Researcher: The target is a Drosophila CH-like domain-containing protein: MPKATKKTSLTSLEQYELNQWLQEHNINPTTIRRTFTDVMPLARLLSRYYPELIDVNYYPPRNSVQSKLANWKLFKERVLNKVGVRLTRDEMGRVARCVPGSVDLLLFSVMIARCQNANSD
The starting nanobody, numbered sequentially along its chain, is: QVQLVESGGGLVQPGGSLRLSCVASGFTSGIYFLNWFRQAPGKEREFVAGVLVYLDITYYADSVKGRFTVSRDDAKNTVYLQMNSLKPEDTGVYYCKRTTVSTERSLWGQGTQVTVSS

Modelled complex:
Amino acid sequence: MPKATKKTSLTSLEQYELNQWLQEHNINPTTIRRTFTDVMPLARLLSRYYPELIDVNYYPPRNSVQSKLANWKLFKERVLNKVGVRLTRDEMGRVARCVPGSVDLLLFSVMIARCQNANSD
Amino acid sequence: QVQLVESGGGLVQPGGSLRLSCVASGFTSGIYFLNWFRQAPGKEREFVAGVLVYLDITYYADSVKGRFTVSRDDAKNTVYLQMNSLKPEDTGVYYCKRTTVSTERSLWGQGTQVTVSS
Repeated sequence: MPKATKKTSLTSLEQYELNQWLQEHNINPTTIRRTFTDVMPLARLLSRYYPELIDVNYYPPRNSVQSKLANWKLFKERVLNKVGVRLTRDEMGRVARCVPGSVDLLLFSVMIARCQNANSD
Repeated sequence: QVQLVESGGGLVQPGGSLRLSCVASGFTSGIYFLNWFRQAPGKEREFVAGVLVYLDITYYADSVKGRFTVSRDDAKNTVYLQMNSLKPEDTGVYYCKRTTVSTERSLWGQGTQVTVSS
């Protein structure tokens, strides 16, 4: 059997849709790859929809990959798991290390889950 | 401009089946949900089932899992809701809703009546 390949980047359509969603939230798509290596920008974005789950002050920006990972682990357990966004340890590490495409993939998953949650209620 | 038209509702006995159709006219590119909702008299509109068209991921309310199936015919721009093992509690007006993911803007159809009664 051929090995399954892990998705490492968005398609052009997916990237276009994500960019539109980011603009709808007043987020410049060109800035996300470095700024979203920390949790706080995503926590601010999601606090608009889930204010009872999210205190952005739990997730201050950090200077090291290891400190960023600690925030991502906490945010996953308190927020992402509850809103239906899966984030594996490997994906979390890639986001914290600013691996190209990693933030885009995460934010795409957040966009889909947010829209699904809004439509199923 | 996109418009949604539901059809296929009717009167059916408990245990029976119906297939609803939602025909989309017009064109919108992008990633979007096509969802079915229903509303019984005196109750709020509730989610039933749907599909994220781009990824073909389907979703079902717990109350309909195993009985209802969403499917699509892309050539006809149509989404179907196959409803089996119908119960009186499934009675209501069924609506199709299309939601564009990037903008979260939604359009609703006019609804089709489903009545499950002996």

Modeller: All structures here are computed, and every verdict on binding comes from assessing those models rather than from measurement.

Researcher: How does the mutant with Phe33Tyr and Thr99Ile compare with the starting nanobody in affinity?

Modeller: It is predicted to fall short. In CDR1, Tyr33 keeps phenylalanine's packing on target Cys115 and Gln116, adding a hydrogen bond to Gln116 and contact with Asn119. In CDR3, Ile99 still touches target Asn119 but lacks threonine's hydrogen bond. Binder Asn35 bonds to Asn119 as binder Lys97 lets go, and framework Phe47 leaves target Ser120. Either swap could be responsible.

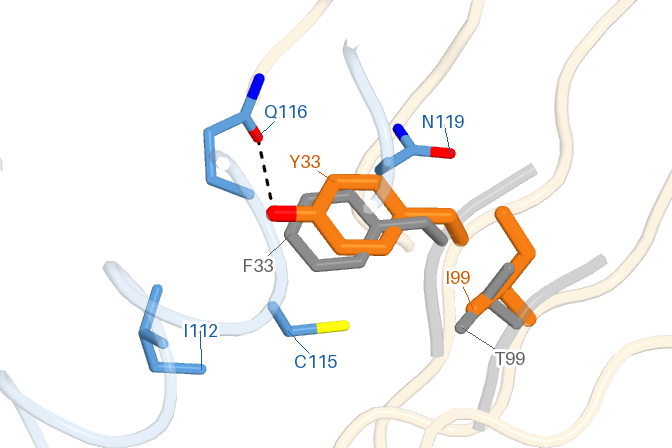
Phe33Tyr and Thr99Ile near target Cys115, Gln116 and Asn119, with old side chains gray, new ones orange and target residues blue. Each close-up shows one of several predicted models, with close polar atoms joined by dashes; the text follows the consensus of the predictions, so the two can differ.

Researcher: Does Ile31Val with Val101Asn reduce binding?

Modeller: Yes, sharply in the prediction, and no reliable pose emerges. In the parent sequence, CDR1's Ile31 lies against target Leu13, Glu14, Glu17 and Phe108, while CDR3's Val101 rests on target Met111, Ile112 and Cys115. Shortening one and making the other polar could both erode hydrophobic contact.

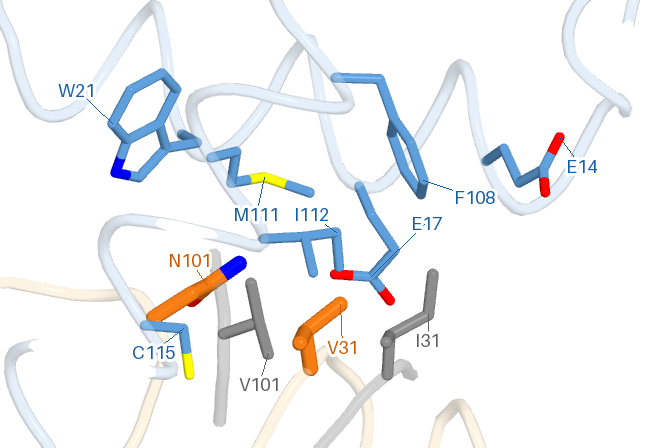
Ile31Val and Val101Asn with target Glu14, Glu17, Phe108, Met111, Ile112 and Cys115.

Researcher: Does Ile57Arg weaken or strengthen binding?

Modeller: It strengthens predicted binding and joins the parent sequence. Ile57 in CDR2 has no consistent contact, whereas the longer arginine grazes target Ile112. Binder Glu104 also gains contact with target Cys115. These small changes do not fully explain the gain.

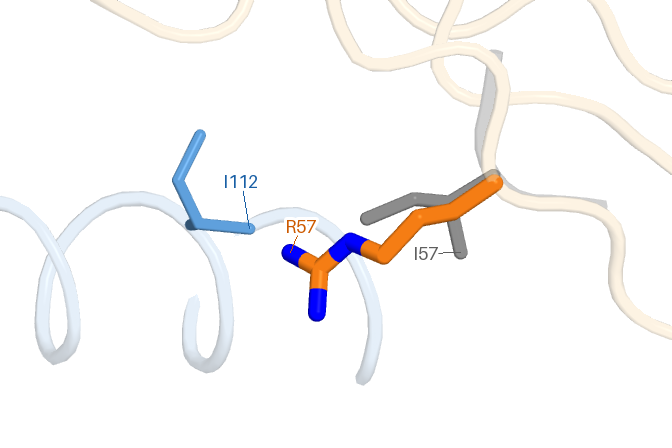
Ile57Arg beside target Ile112.

Researcher: Is it true, as my colleague thinks, that Val101Ile with Ser102Asp binds more poorly than the parent sequence?

Modeller: The prediction agrees, by a wide margin, and gives no dependable pose. Ser102 in CDR3 hydrogen-bonds to target Glu17 and touches Gln20 and Trp21. Aspartate there would put two negative charges together, and isoleucine may crowd Val101's hydrophobic site. The two effects cannot be separated.

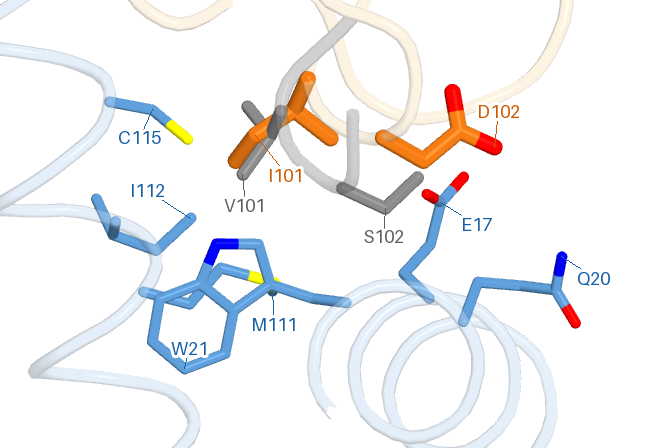
Val101Ile and Ser102Asp with target Glu17, Trp21, Met111, Ile112 and Cys115.

Researcher: Assume Ile31Leu is introduced. Is binding predicted to drop?

Modeller: No, it is predicted to stay level, so Ile31 remains. Leucine keeps target Glu17 and Phe108, gives up Leu13 and Glu14, and reaches Ile112. It seems an even trade for an equally large hydrophobic side chain.

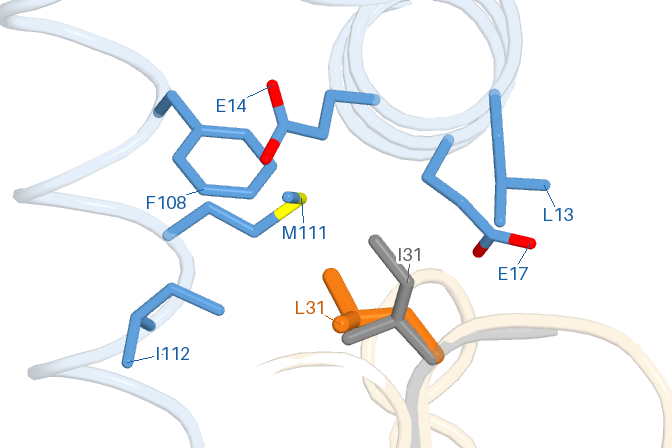
Ile31Leu among target Leu13, Glu14, Glu17, Phe108 and Ile112.

Researcher: Would you classify Leu55Phe as affinity-enhancing, affinity-reducing or neutral?

Modeller: Neutral in the model, and it is not kept. Leu55 in CDR2 only brushes target Glu14, while the ring settles on target Phe108 and Ile112. New links include binder Arg57 to target Gln116 and binder Arg105 to target Glu24. But binder Leu52 loses Ile112, and binder Ile31 loses target Leu13 and Glu14, so gains and losses may cancel.

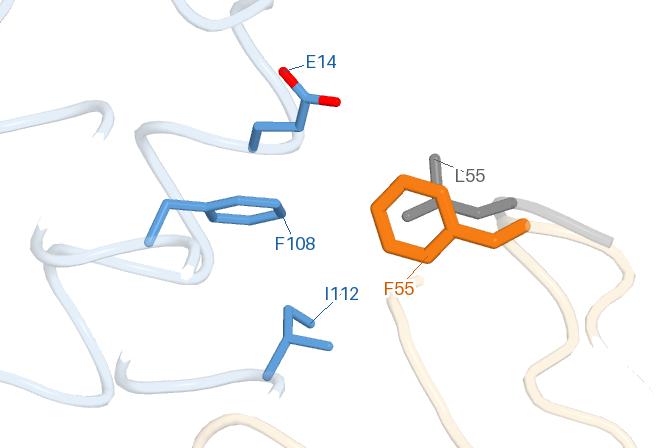
Leu55Phe with target Glu14, Phe108 and Ile112.

Researcher: How does Val101Leu compare with the parent sequence?

Modeller: Its predicted affinity falls far short. Leucine touches the same target Met111, Ile112 and Cys115, and the binder even gains a backbone hydrogen bond from Ser102 to target Glu17. The contacts do not explain the drop. I infer that this site suits valine's compact shape, and hydrophobicity alone is insufficient.

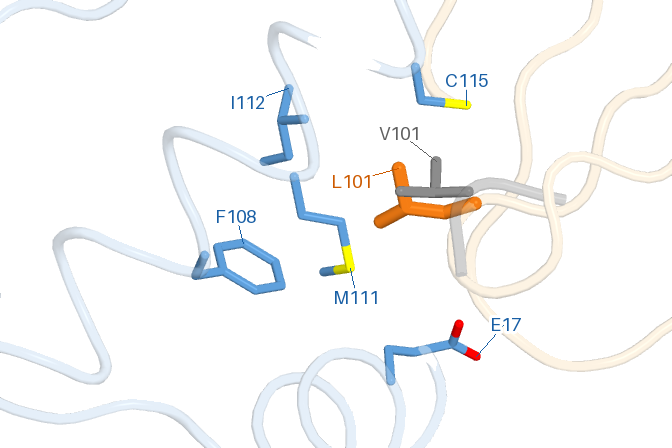
Val101Leu against target Met111, Ile112 and Cys115.

Researcher: Does Lys97Tyr with Thr99His reduce binding?

Modeller: Yes, the predicted loss is large. Both CDR3 positions still hydrogen-bond to target Asn119, with Tyr97 now packing against it and His99 reaching Cys115. Further along the loop, Glu104 loses its packing on target Arg114 and engages target Trp21, which binder Ser102 leaves. Two rings may be too bulky here, shifting the loop.

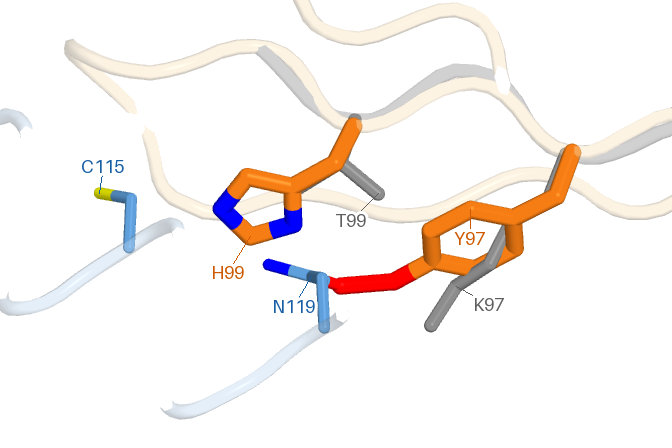
Lys97Tyr and Thr99His beside target Cys115 and Asn119.

Researcher: Does Tyr54His with Thr103Tyr weaken or strengthen binding?

Modeller: It weakens binding in the model. In CDR2, His54 holds target Glu14 but loses tyrosine's hydrogen bond to Thr11 and packing on Leu13. In CDR3, Thr103 only skims target Glu24, whereas Tyr103 rests on it and bonds to Gln20. Binder Glu104 loses packing on target Arg114 and Cys115. The losses apparently outweigh the gains, though neither swap is isolated.

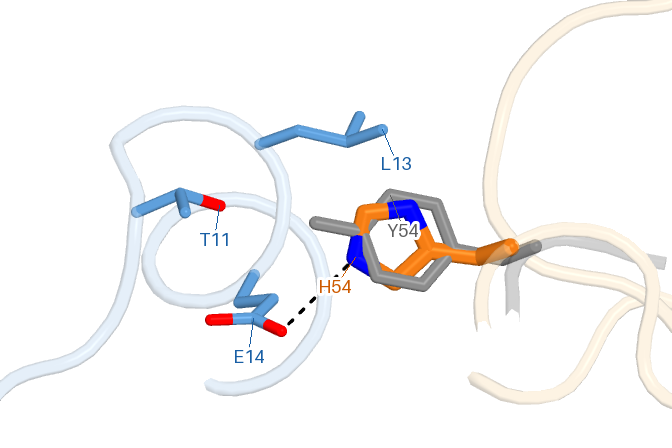
Tyr54His with target Thr11, Leu13 and Glu14.

Researcher: My colleague expects Tyr59His with Thr99Val to bind more poorly. Is that so?

Modeller: No, it is predicted to bind more strongly, and both swaps enter the parent sequence. His59 in CDR2 packs on target Gln116 as tyrosine does. Val99 gives up threonine's hydrogen bond to target Asn119 but touches both Asn119 and Cys115, and binder Asn35 bonds to the Asn119 backbone. A methyl group may suit this spot better than a hydroxyl, although His59 could contribute.

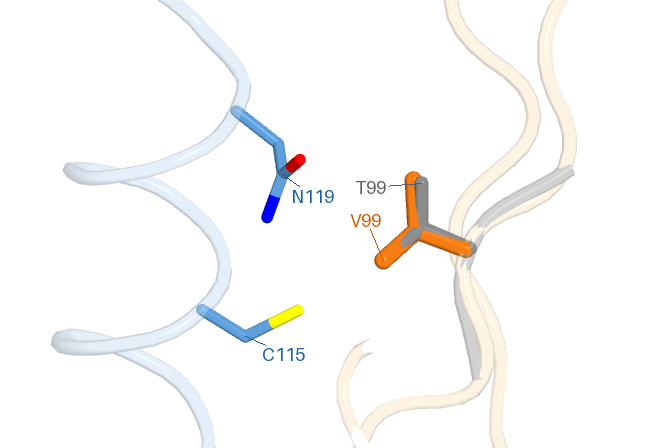
Thr99Val beside target Cys115 and Asn119.

Researcher: Suppose Val99Ile and Thr100Ile are introduced. Is binding predicted to drop?

Modeller: No, it is predicted to rise, and both are carried forward. Ile99 covers the same target Cys115 and Asn119, perhaps more fully with its extra carbon. Binder position 100 has no stable target contact before or after, though it could influence CDR3's shape. The credit belongs to the pair.

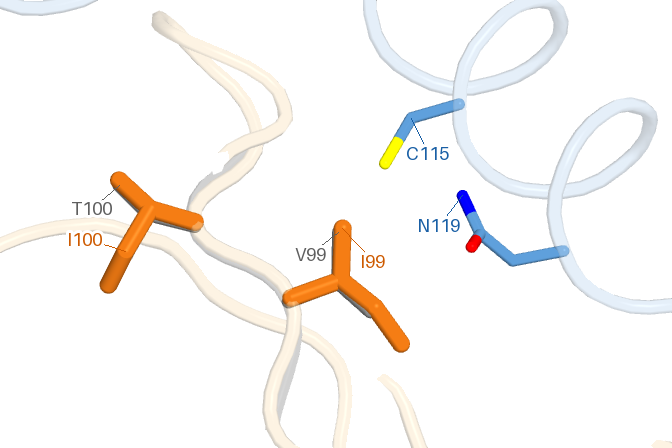
Val99Ile and Thr100Ile with target Cys115 and Asn119.

Researcher: Is Asn35Lys with Val101Asn enhancing, reducing or neutral?

Modeller: Strongly affinity-reducing by prediction, with no trustworthy pose. Asn35 in CDR1 bonds to the backbone of target Asn119, where a long, charged lysine may not fit. Asn101 again offers a polar amide to the hydrophobic patch of target Met111, Ile112 and Cys115. Either could disrupt the interface.

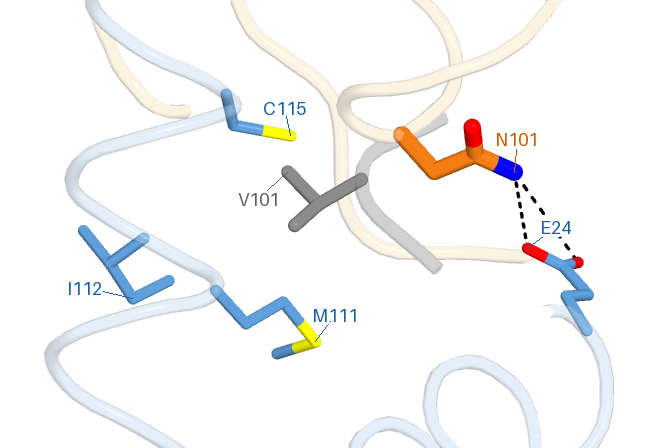
Val101Asn with target Met111, Ile112 and Cys115.

Researcher: How does Leu52Ser with Ser102Asp compare with the parent sequence?

Modeller: It is expected to bind far less well, and its placement is uncertain. Leu52 in CDR2 leans on target Ile112, a hydrophobic contact that serine could hardly supply. Asp102 again replaces a hydrogen-bond partner of target Glu17 with a like charge. Repulsion fits both Asp102 mutants, but each carries a second swap.

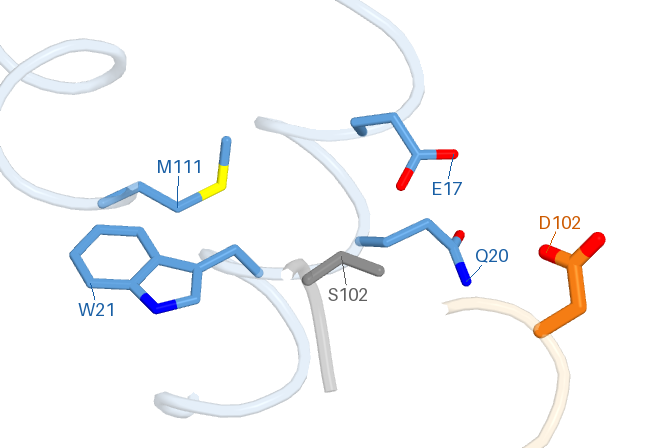
Ser102Asp, with the mutant laid onto the earlier design's pose, near target Glu17, Gln20, Trp21 and Met111.

Researcher: Does Phe33Tyr alone reduce binding?

Modeller: Yes, greatly in the model. The ring still packs on target Cys115 and Gln116, its hydroxyl bonds to the backbone of target Ile112, and binder Tyr54 bonds to target Thr11. Those additions do not account for a loss. Perhaps the hydroxyl is costly to bury or crowds the site, which would also fit the earlier Tyr33 mutant.

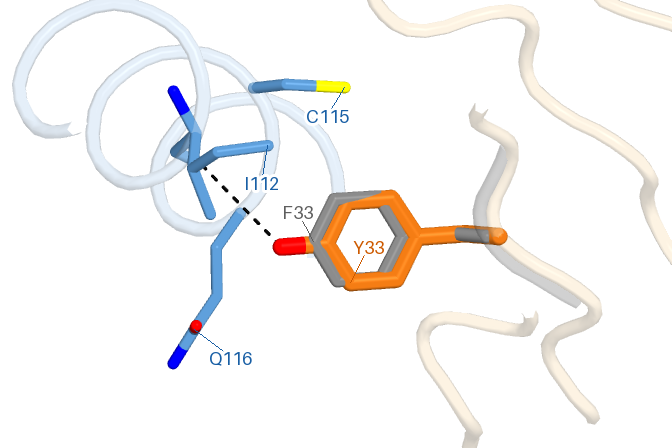
Phe33Tyr with target Ile112, Cys115 and Gln116.

Researcher: Does Phe33Ile with His59Phe weaken or strengthen binding?

Modeller: It weakens predicted binding. Ile33 retains target Cys115 and Gln116, and Phe59 retains Gln116, so the contacts offer no explanation. Isoleucine may cover the helix less well than a flat ring, or binder position 59 may prefer a more polar ring.

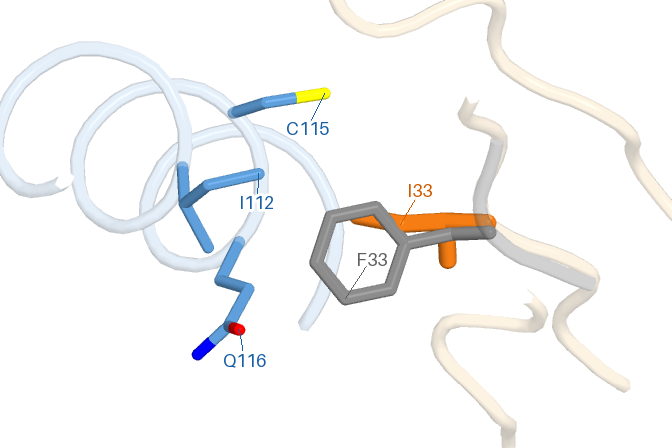
Phe33Ile with target Ile112, Cys115 and Gln116.

Researcher: Is my colleague right that Ile99Thr binds more poorly than the parent sequence?

Modeller: Yes, according to the prediction. Threonine regains its hydrogen bond to target Asn119 but loses Cys115. Binder Asn35 loses its bond to the Asn119 backbone, while binder Tyr54 gains one to target Thr11. This single swap suggests that hydrophobic packing at binder position 99 is worth more than the hydroxyl's bond.

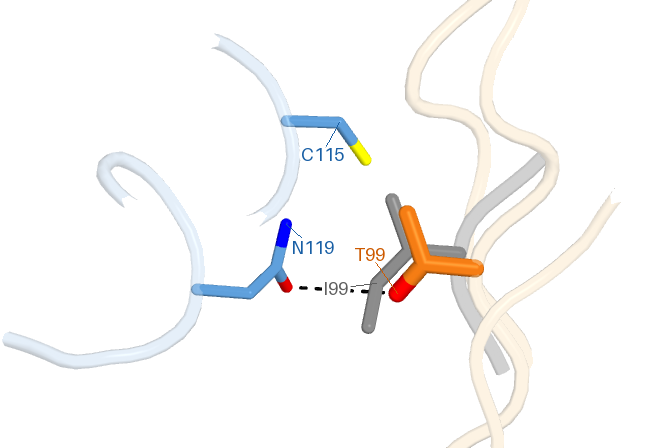
Ile99Thr beside target Cys115 and Asn119.

Researcher: Assume Ile31Phe and Tyr54Pro are introduced. Is binding predicted to drop?

Modeller: Yes, it is predicted to drop. Phe31 keeps target Glu14, Glu17 and Phe108 and adds Leu13. Pro54 has no lasting contact, forfeiting tyrosine's packing on Leu13 and Glu14 and its hydrogen bond to Glu14. Binder Arg57 also loses a bond to target Gln116, though binder Ser102 gains a backbone bond to Glu17. Losing the tyrosine is a plausible cause, but it is not isolated.

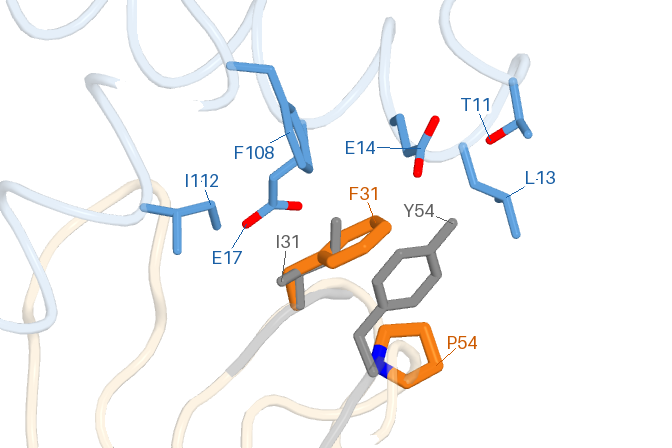
Ile31Phe and Tyr54Pro with target Leu13, Glu14, Glu17 and Phe108.

Researcher: How would you classify Arg57Ser with Ile99Ser?

Modeller: As heavily affinity-reducing in the model. Ser57 drops arginine's hydrogen bond to target Gln116. Ser99 bonds to target Asn119 but no longer packs on it or Cys115, and binder Asn35 again loses its bond to the Asn119 backbone. Both swaps remove contact, consistent with their respective single-swap results for reach at 57 and hydrophobic packing at 99.

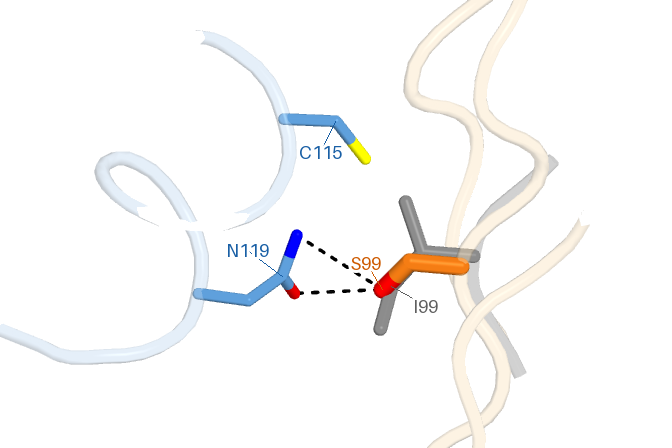
Ile99Ser beside target Cys115 and Asn119.

Researcher: Which design is best overall?

Modeller: The one carrying Ile57Arg, Tyr59His, Thr99Ile and Thr100Ile. It is predicted to bind far better than the start, with a confidently modelled interface: QVQLVESGGGLVQPGGSLRLSCVASGFTSGIYFLNWFRQAPGKEREFVAGVLVYLDRTHYADSVKGRFTVSRDDAKNTVYLQMNSLKPEDTGVYYCKRIIVSTERSLWGQGTQVTVSS

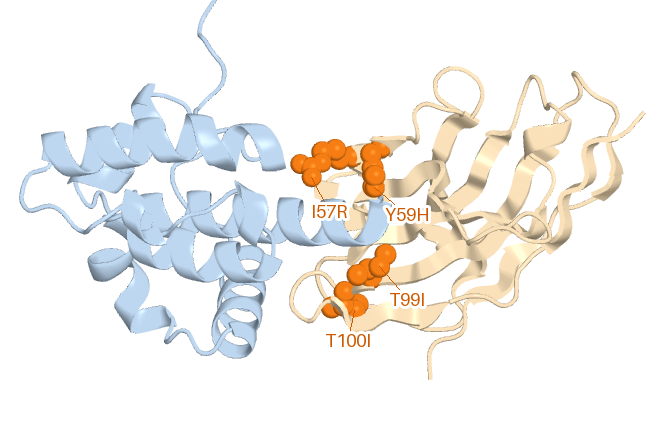
The whole final complex, with the target pale blue, the binder pale orange and side chains that differ from the start as orange spheres.

Researcher: What does this target want from a binder?

Modeller: The predictions favor closely fitted hydrophobic side chains along the target helix spanning Phe108 to Asn119. Binder Val101 sits on Met111, Ile112 and Cys115, Phe33 on Cys115 and Gln116, Ile99 on Cys115 and Asn119, and Leu52 on Ile112. Binder position 31, over target Glu17 and Phe108, accepts isoleucine or leucine.

Around that core, the favored design offers polar partners: binder Arg57 and His59 for target Gln116, Asn35 and Lys97 for target Asn119, Tyr54 for target Glu14, Ser102 for target Glu17, and Glu104 for a salt bridge with target Arg114.

The clearest things to avoid in the binder are leucine at 101, tyrosine at 33 and threonine at 99. Paired swaps also caution, less directly, against other replacements for Val101, aspartate at 102, rings at both 97 and 99, and removing Tyr54. In these models, extra contacts or hydrogen bonds do not reliably help, and fit in the hydrophobic core appears to matter more.